Researcher: Which surface of the target, a bacterial HMA domain-containing protein, does this antibody Fv cover?

The target is: MGAEDYQILTASAMQNILVFKTNIQSEGDLHIVKQIMCAIGIEDWNVDRKDIDCVLRVVSNEFSETQMIAHVTAAGFVCEELE

The starting Fv is: VH: QVQLPESGPRLVKPSETLSLTCSVSGESVNNELLVWTWIRQHPGKGLEWIGNIYADGFTYYSPSLKTRLTISIDTSKNQFYLRLNSATAADTAVYYCARQVVEEEGRWYYLTGMSVWGQGTTVTVSS VL: DIVMTQSPLSLPVTPGEPASISCRSSQSLLSNNANRISDWYLQKPGQSPQLLIYLVSNRASGVPDRFSGSGSGTYFTLKISRVEAEDVGVYYCMQMFELIITFGQGTKVEIK

Structure prediction before any mutation:
Amino acid sequence: MGAEDYQILTASAMQNILVFKTNIQSEGDLHIVKQIMCAIGIEDWNVDRKDIDCVLRVVSNEFSETQMIAHVTAAGFVCEELE
Amino acid sequence: QVQLPESGPRLVKPSETLSLTCSVSGESVNNELLVWTWIRQHPGKGLEWIGNIYADGFTYYSPSLKTRLTISIDTSKNQFYLRLNSATAADTAVYYCARQVVEEEGRWYYLTGMSVWGQGTTVTVSS
Amino acid sequence: DIVMTQSPLSLPVTPGEPASISCRSSQSLLSNNANRISDWYLQKPGQSPQLLIYLVSNRASGVPDRFSGSGSGTYFTLKISRVEAEDVGVYYCMQMFELIITFGQGTKVEIK
Repeated sequence: MGAEDYQILTASAMQNILVFKTNIQSEGDLHIVKQIMCAIGIEDWNVDRKDIDCVLRVVSNEFSETQMIAHVTAAGFVCEELE
Repeated sequence: QVQLPESGPRLVKPSETLSLTCSVSGESVNNELLVWTWIRQHPGKGLEWIGNIYADGFTYYSPSLKTRLTISIDTSKNQFYLRLNSATAADTAVYYCARQVVEEEGRWYYLTGMSVWGQGTTVTVSS
Repeated sequence: DIVMTQSPLSLPVTPGEPASISCRSSQSLLSNNANRISDWYLQKPGQSPQLLIYLVSNRASGVPDRFSGSGSGTYFTLKISRVEAEDVGVYYCMQMFELIITFGQGTKVEIK
């Protein structure tokens, strides 16, 4: 196993995770978010609706935080990016 | 100042494609926090939303129009477009383009309303 | 489909008096935040629409403080504390449901 294989494995473990505080809460809200994620091709996401901050987590190497903010807010939600 | 003049043919024959351009000045359509919108108003009637488009090319369309509708954006020309296929007399209206902004207050982002509108262009669909 | 019902459809006013316009959506479908995207627009005679209120209660830049918005759920109100002659025109409510924007039929405000 060469150095390139080690780098590939290490890079794969360091995913780009976008995290936002939101007001996404109801089952209807999740339905809308699913429609958005499906439309833009994101498969790995979740919302912790039991958290007071309703945290949205998105795994993507193709979308910026700004792009995600635009799509989420356009659906009528608010969001705050987390550092 | 941001301006959104609409342009295109004022007369369209039935069954042909209604095509309009919104030329944006004073702001870039390549801004990811802006939403570009088409609205129309039939003679003597209220406002009807047609659809919107983002800098990344994603669109959301009115369900009543979506089978005939294409909205597109050209960032190099700073324009966005409306194409409505198979026009009928029912498509006679004043067509507006408009812009919404995703704003930040403190750390929160949220969508604001259509704060900038074009002057509108009248399109008549008749033989 | 969601229907936005404005009341009244015609509103004659006397300058200096208060005015109120209501907007009711036929239902709040999939979002507990249905009232989050709720705007008011004014179309003065011969002009393009202009934004007055966004997100239920926020005045757009340059809009006088005699205009205020309120509401929640399926019911929203625009109030003008003292009507002026320049306030004539057609007022539209607007809401988003399931990524779809819908306008009310409009309320024509005119001087008695």

Modeller: It covers two helices, the neighbouring loops and an adjoining strand edge. Every structure here is computed, as is every verdict on whether an edit strengthens, weakens or maintains binding; nothing is measured. H: and L: mark the binder's heavy and light chains, and unprefixed residues are the target's. Numbering is sequential along each chain.

Researcher: What happens with H:R107G?

Modeller: It ranks better and becomes the parent sequence, the design that further edits build on. This CDR-H3 arginine forms salt bridges with E80 and E83, whereas glycine only grazes the strand. Neighbouring H:W108 gains a hydrogen bond to E80, so a more flexible, less crowded loop may outweigh the lost charge pairs.

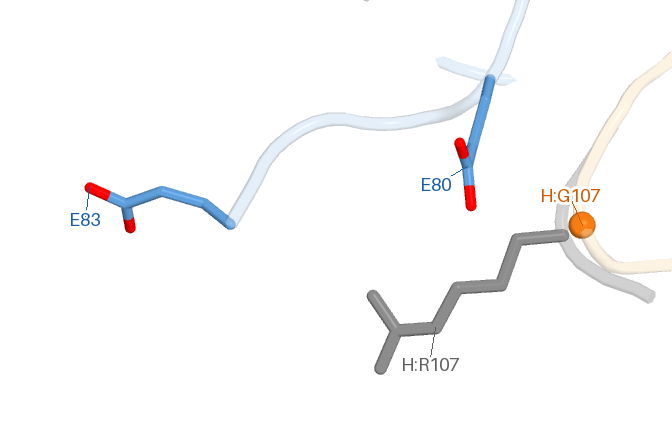
H:R107G beside E80 and E83, with the old side chain gray, the new one orange and target residues blue. The close-ups each come from a single predicted structure, whose polar contacts are dashed; only those that persist from model to model count as bonds in the text.

Researcher: And H:F58D/H:V102R?

Modeller: The pair ranks far worse. In the parent sequence, H:F58 rests against I40, F63 and H71, and H:V102 against T73. The variant cannot be placed reliably, so its contacts are unknown, but burying charges at these packing sites is plausibly costly.

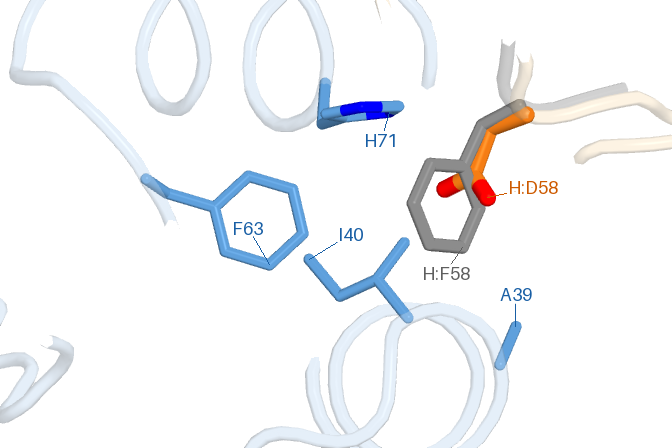
H:F58D, laid onto the earlier pose, with A39, I40, F63 and H71.

Researcher: How does H:Y54S/H:Y60A/L:A34M fare?

Modeller: It underperforms in silico. Shrinking both CDR-H2 tyrosines removes the packing of H:Y54 against A70, H71 and A74, along with the faint contacts of H:Y60. L:M34 reaches N23, apparently without compensating.

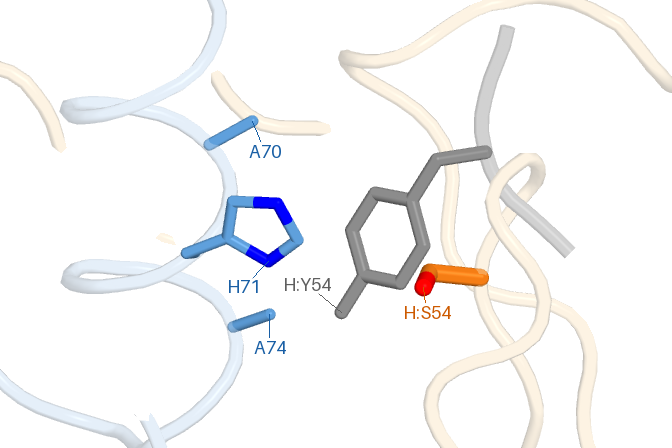
H:Y54S with A70, H71 and A74.

Researcher: What about H:Y54F/L:N33V?

Modeller: This is a far better predicted binder, and both edits join the parent sequence. Phenylalanine keeps the contacts with A70, H71 and A74, suggesting that the hydroxyl is dispensable. In CDR-L1, valine trades asparagine's contacts with N23 and F77, including a hydrogen bond to the N23 backbone, for nonpolar packing against I32. H:D56 also gains a hydrogen bond to Q67. Neither edit can be credited alone.

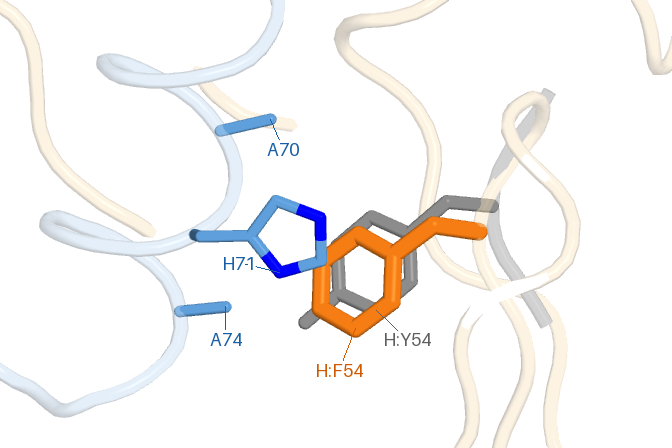
H:Y54F with A70, H71 and A74.

Researcher: What does H:G106R do?

Modeller: It ranks about the same, so the parent sequence stands. Glycine only brushes E80, and arginine finds no lasting partner despite that nearby acid.

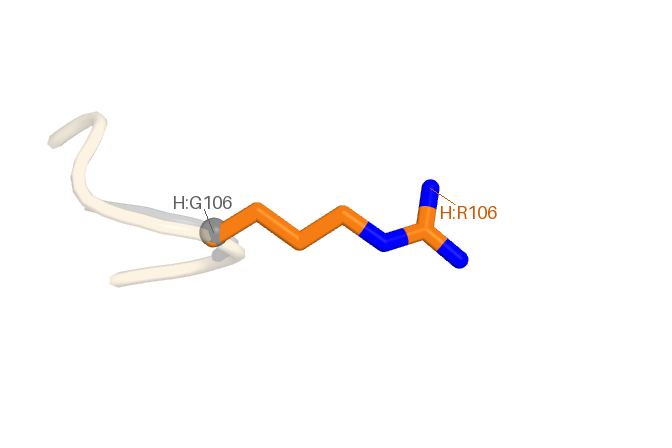
H:G106R, with no target residue close enough to draw.

Researcher: And H:D56L?

Modeller: It is predicted to be severely damaging. The CDR-H2 aspartate hydrogen-bonds to Q67 and H71. Leucine is similar in size and still touches Q67, but its side chain can form neither bond, which suggests that this site needs polar recognition.

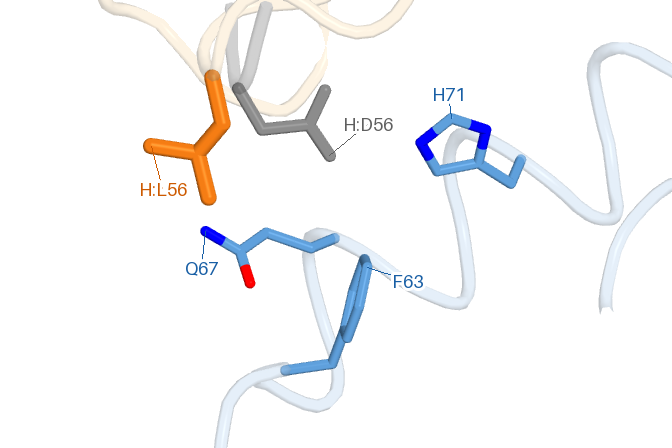
H:D56L with F63, Q67 and H71.

Researcher: How about H:Y60F/L:N32S/L:M96L?

Modeller: These edits are predicted to be tolerated, but are not kept. H:F60 settles against A39, which tyrosine only skims. L:S32 hydrogen-bonds to D29, replacing a backbone bond with G28, and L:L96 keeps A75 but loses A74. The gains and losses may cancel.

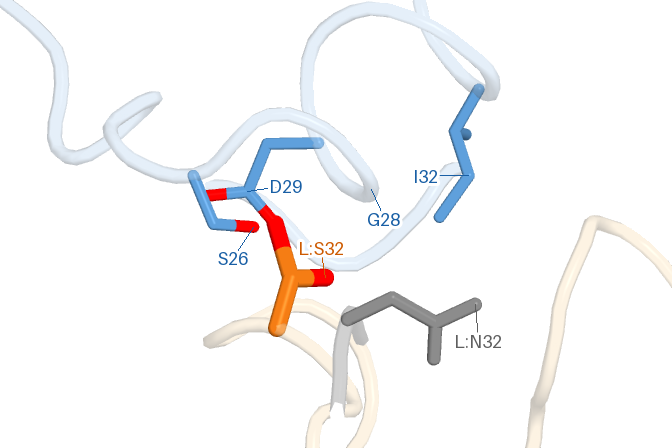
L:N32S, with the old binder laid onto the new pose, near S26, G28, D29 and I32.

Researcher: What comes of L:A60F/L:E98D?

Modeller: The ranking hardly moves, and neither edit is adopted. Light-chain position 60, in CDR-L2, makes no stable target contact with either side chain. In CDR-L3, the shorter aspartate retains the charge but loosens the contact with H31, which seems to matter little.

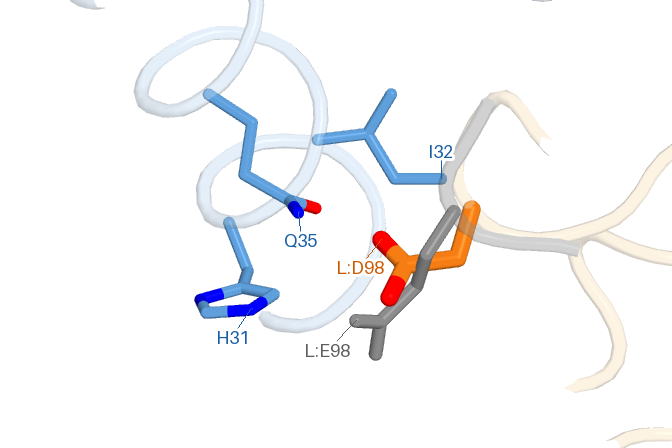
L:E98D with H31, I32 and Q35.

Researcher: And H:G106Y/H:Y109N/H:Y110R?

Modeller: It ranks level with the parent sequence, which stays. H:Y106 has no steady partner, and H:R110 remains peripheral, like the tyrosine it replaces. H:N109 preserves the I69 packing and the backbone hydrogen bond with C79, adding another bond to that backbone, while H:W108 loses E80. Main-chain pairing needs no aromatic ring, which may explain the tolerance.

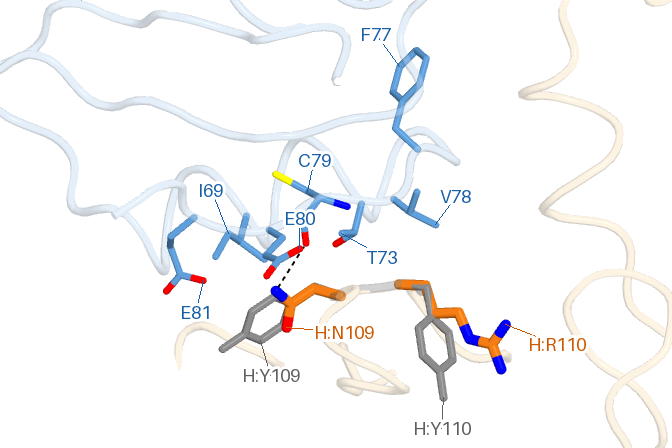
H:Y109N/H:Y110R with I69, T73 and F77 through E81.

Researcher: Where does H:L33R/H:Y60Q/H:G107S land?

Modeller: It is expected to be a much weaker binder. H:L33 normally lies against T66, while the other two positions make only glancing contacts. No dependable pose emerges for the variant, so a poor fit of arginine near T66 is only one possible cause.

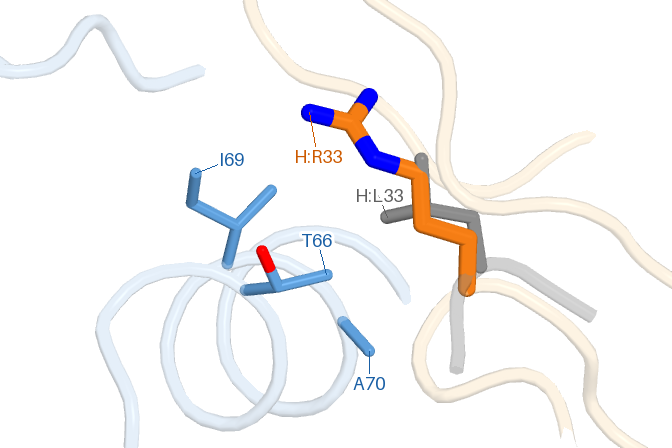
H:L33R, laid onto the earlier pose, with T66, I69 and A70.

Researcher: What about H:D56R?

Modeller: It ranks far worse. Arginine loses the hydrogen bonds to Q67 and H71 and merely skims E62 and Q67. Polarity alone seems insufficient: the site appears to suit a short hydrogen-bond acceptor, and arginine is a long, positive donor.

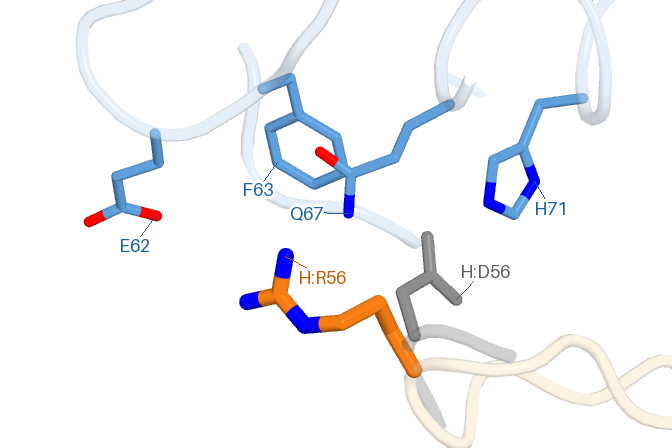
H:D56R with E62, F63, Q67 and H71.

Researcher: How does H:Y60L/H:G107D compare?

Modeller: Predicted binding is essentially unchanged, and the parent sequence stays. Leucine gives up the tyrosine's marginal contacts. H:D107 forms a salt bridge with K21, where glycine only grazes C79 and E80. As in the first round, a salt bridge from this position is a poor guide to the ranking.

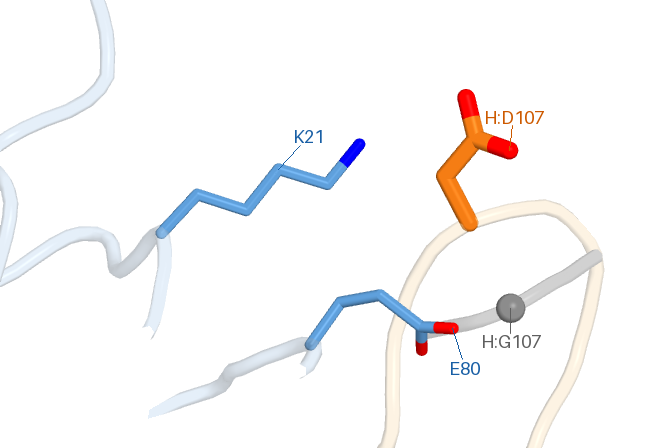
H:G107D with K21 and E80.

Researcher: And H:F58I/L:A34T/L:M96L?

Modeller: It outperforms in silico, and all three edits enter the parent sequence. Isoleucine keeps the packing against I40, F63 and H71 but releases A39, while H:Y60 now engages A39 and H71. L:T34 turns a faint contact with D29 into side-chain and backbone hydrogen bonds. L:L96 again keeps A75 and loses A74. The new bonds and repacking may both help, but no edit is isolated.

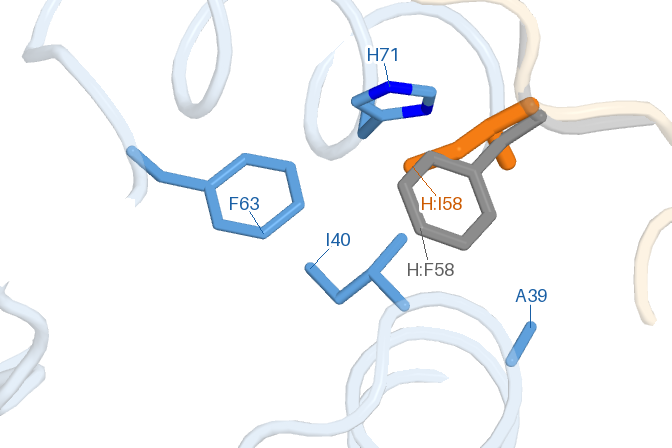
H:F58I with A39, I40, F63 and H71.

Researcher: What does H:E104S/H:Y109M do?

Modeller: It ranks about the same and is not carried forward. Serine removes a negative charge close to E80, which should ease repulsion, yet the pair brings no net gain. Methionine loses the packing against C79 but retains the backbone bond to it, and still contacts I69 and E80.

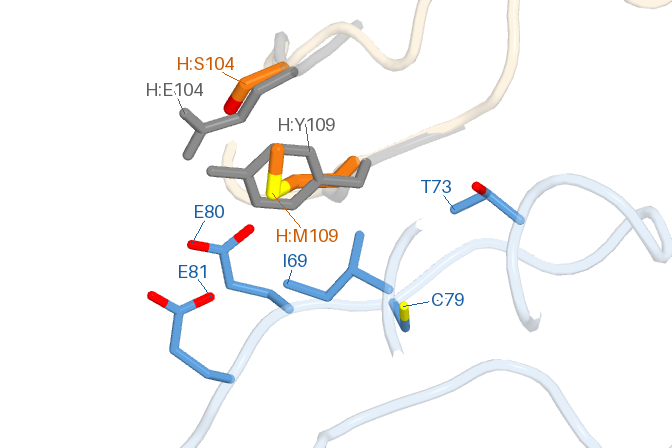
H:E104S/H:Y109M with I69, T73, C79, E80 and E81.

Researcher: How about H:Y60L/L:N35L?

Modeller: This is a poorer predicted binder. Neither leucine holds a target contact. L:N35 only brushes N23 and G76, but H:Y60 now packs against A39 and H71 and hydrogen-bonds to H71. That larger role may explain why H:Y60L appears tolerated in the earlier round and costly here, although its partner edit also differs.

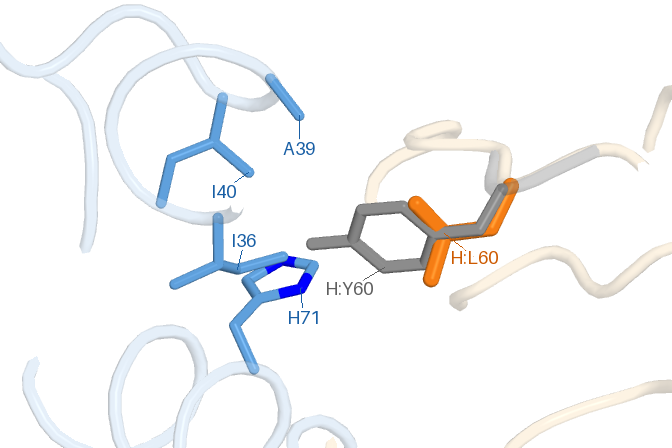
H:Y60L with I36, A39, I40 and H71.

Researcher: What happens with H:V102W/H:G107F/H:W108T?

Modeller: It underperforms by a wide margin in silico. H:W102 loses valine's contact with T73, and H:F107 loses the backbone hydrogen bond that glycine now makes to K21. H:W108 spans K21, T22, V78 and C79, whereas threonine reaches only V78. Losing that broad ring is a plausible cause, though all three edits may contribute.

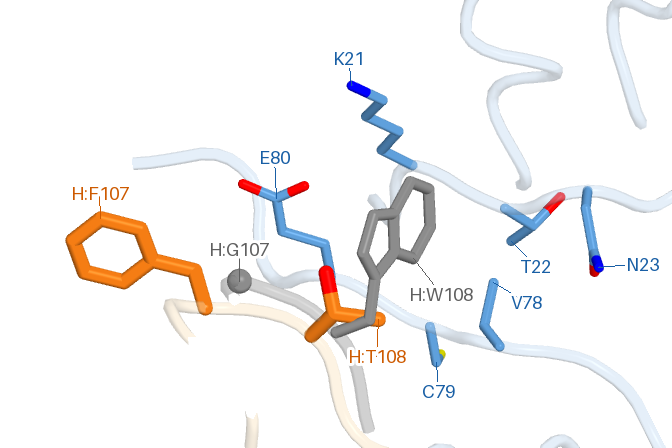
H:G107F/H:W108T with K21, T22, N23, V78, C79 and E80.

Researcher: And H:D56M/H:Y60V?

Modeller: The pair is predicted to be highly damaging. Methionine touches Q67 and H71 without aspartate's hydrogen bonds, and valine loses the tyrosine's hold on A39 and H71. H71 thus loses both of these hydrogen-bond partners, and the result fits the other replacements of H:D56.

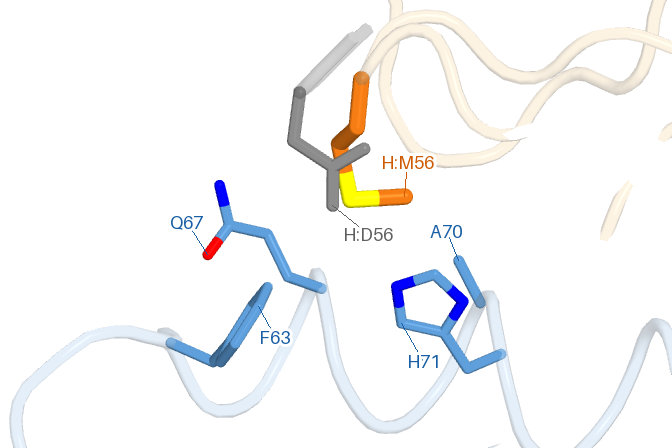
H:D56M with F63, Q67, A70 and H71.

Researcher: Which design ranks best overall?

Modeller: The one carrying H:Y54F/H:F58I/H:R107G/L:N33V/L:A34T/L:M96L. It ranks far better than the start, and its interface is confidently predicted.

Its sequence is: VH: QVQLPESGPRLVKPSETLSLTCSVSGESVNNELLVWTWIRQHPGKGLEWIGNIFADGITYYSPSLKTRLTISIDTSKNQFYLRLNSATAADTAVYYCARQVVEEEGGWYYLTGMSVWGQGTTVTVSS VL: DIVMTQSPLSLPVTPGEPASISCRSSQSLLSNVTNRISDWYLQKPGQSPQLLIYLVSNRASGVPDRFSGSGSGTYFTLKISRVEAEDVGVYYCMQLFELIITFGQGTKVEIK

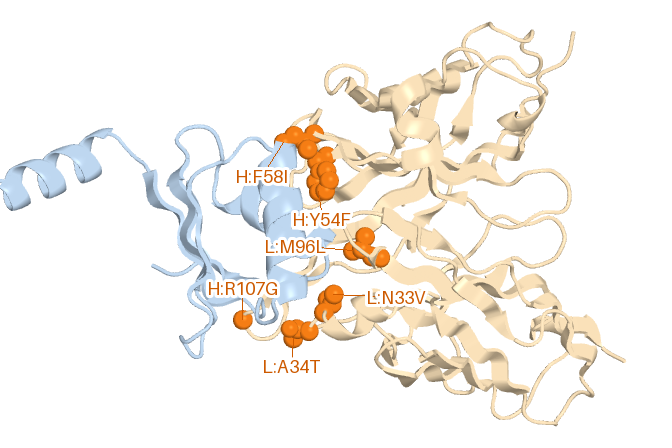
The whole final complex, with the target pale blue, the binder pale orange and side chains that differ from the start as orange spheres.

Researcher: So what does this target want from a binder?

Modeller: The predictions favor a CDR-H2 that surrounds H71 with packing and hydrogen bonds. The clearest preference is for H:D56. Its bond to H71 probably matters most, since several tolerated variants lose the one to Q67. Around it, the favored residues are an aromatic H:F54 over A70 and A74, a hydrophobic H:I58 against I40 and F63 and, in that setting, H:Y60.

Along the strand edge, they favor the broad ring of H:W108, backbone pairing with C79 from heavy-chain position 109, where several side chains fit, and glycine over arginine at heavy-chain position 107. In the light chain, they favor designs with nonpolar L:V33, a hydrogen-bond donor such as L:T34 near D29, and aliphatic contacts with A75, though this evidence comes from combined edits.

They disfavor replacing H:D56 with a nonpolar or positive residue. Less certainly, they also disfavor shrinking the rings at heavy-chain positions 54 and 108, or putting charges at its packing positions 33, 58 and 102.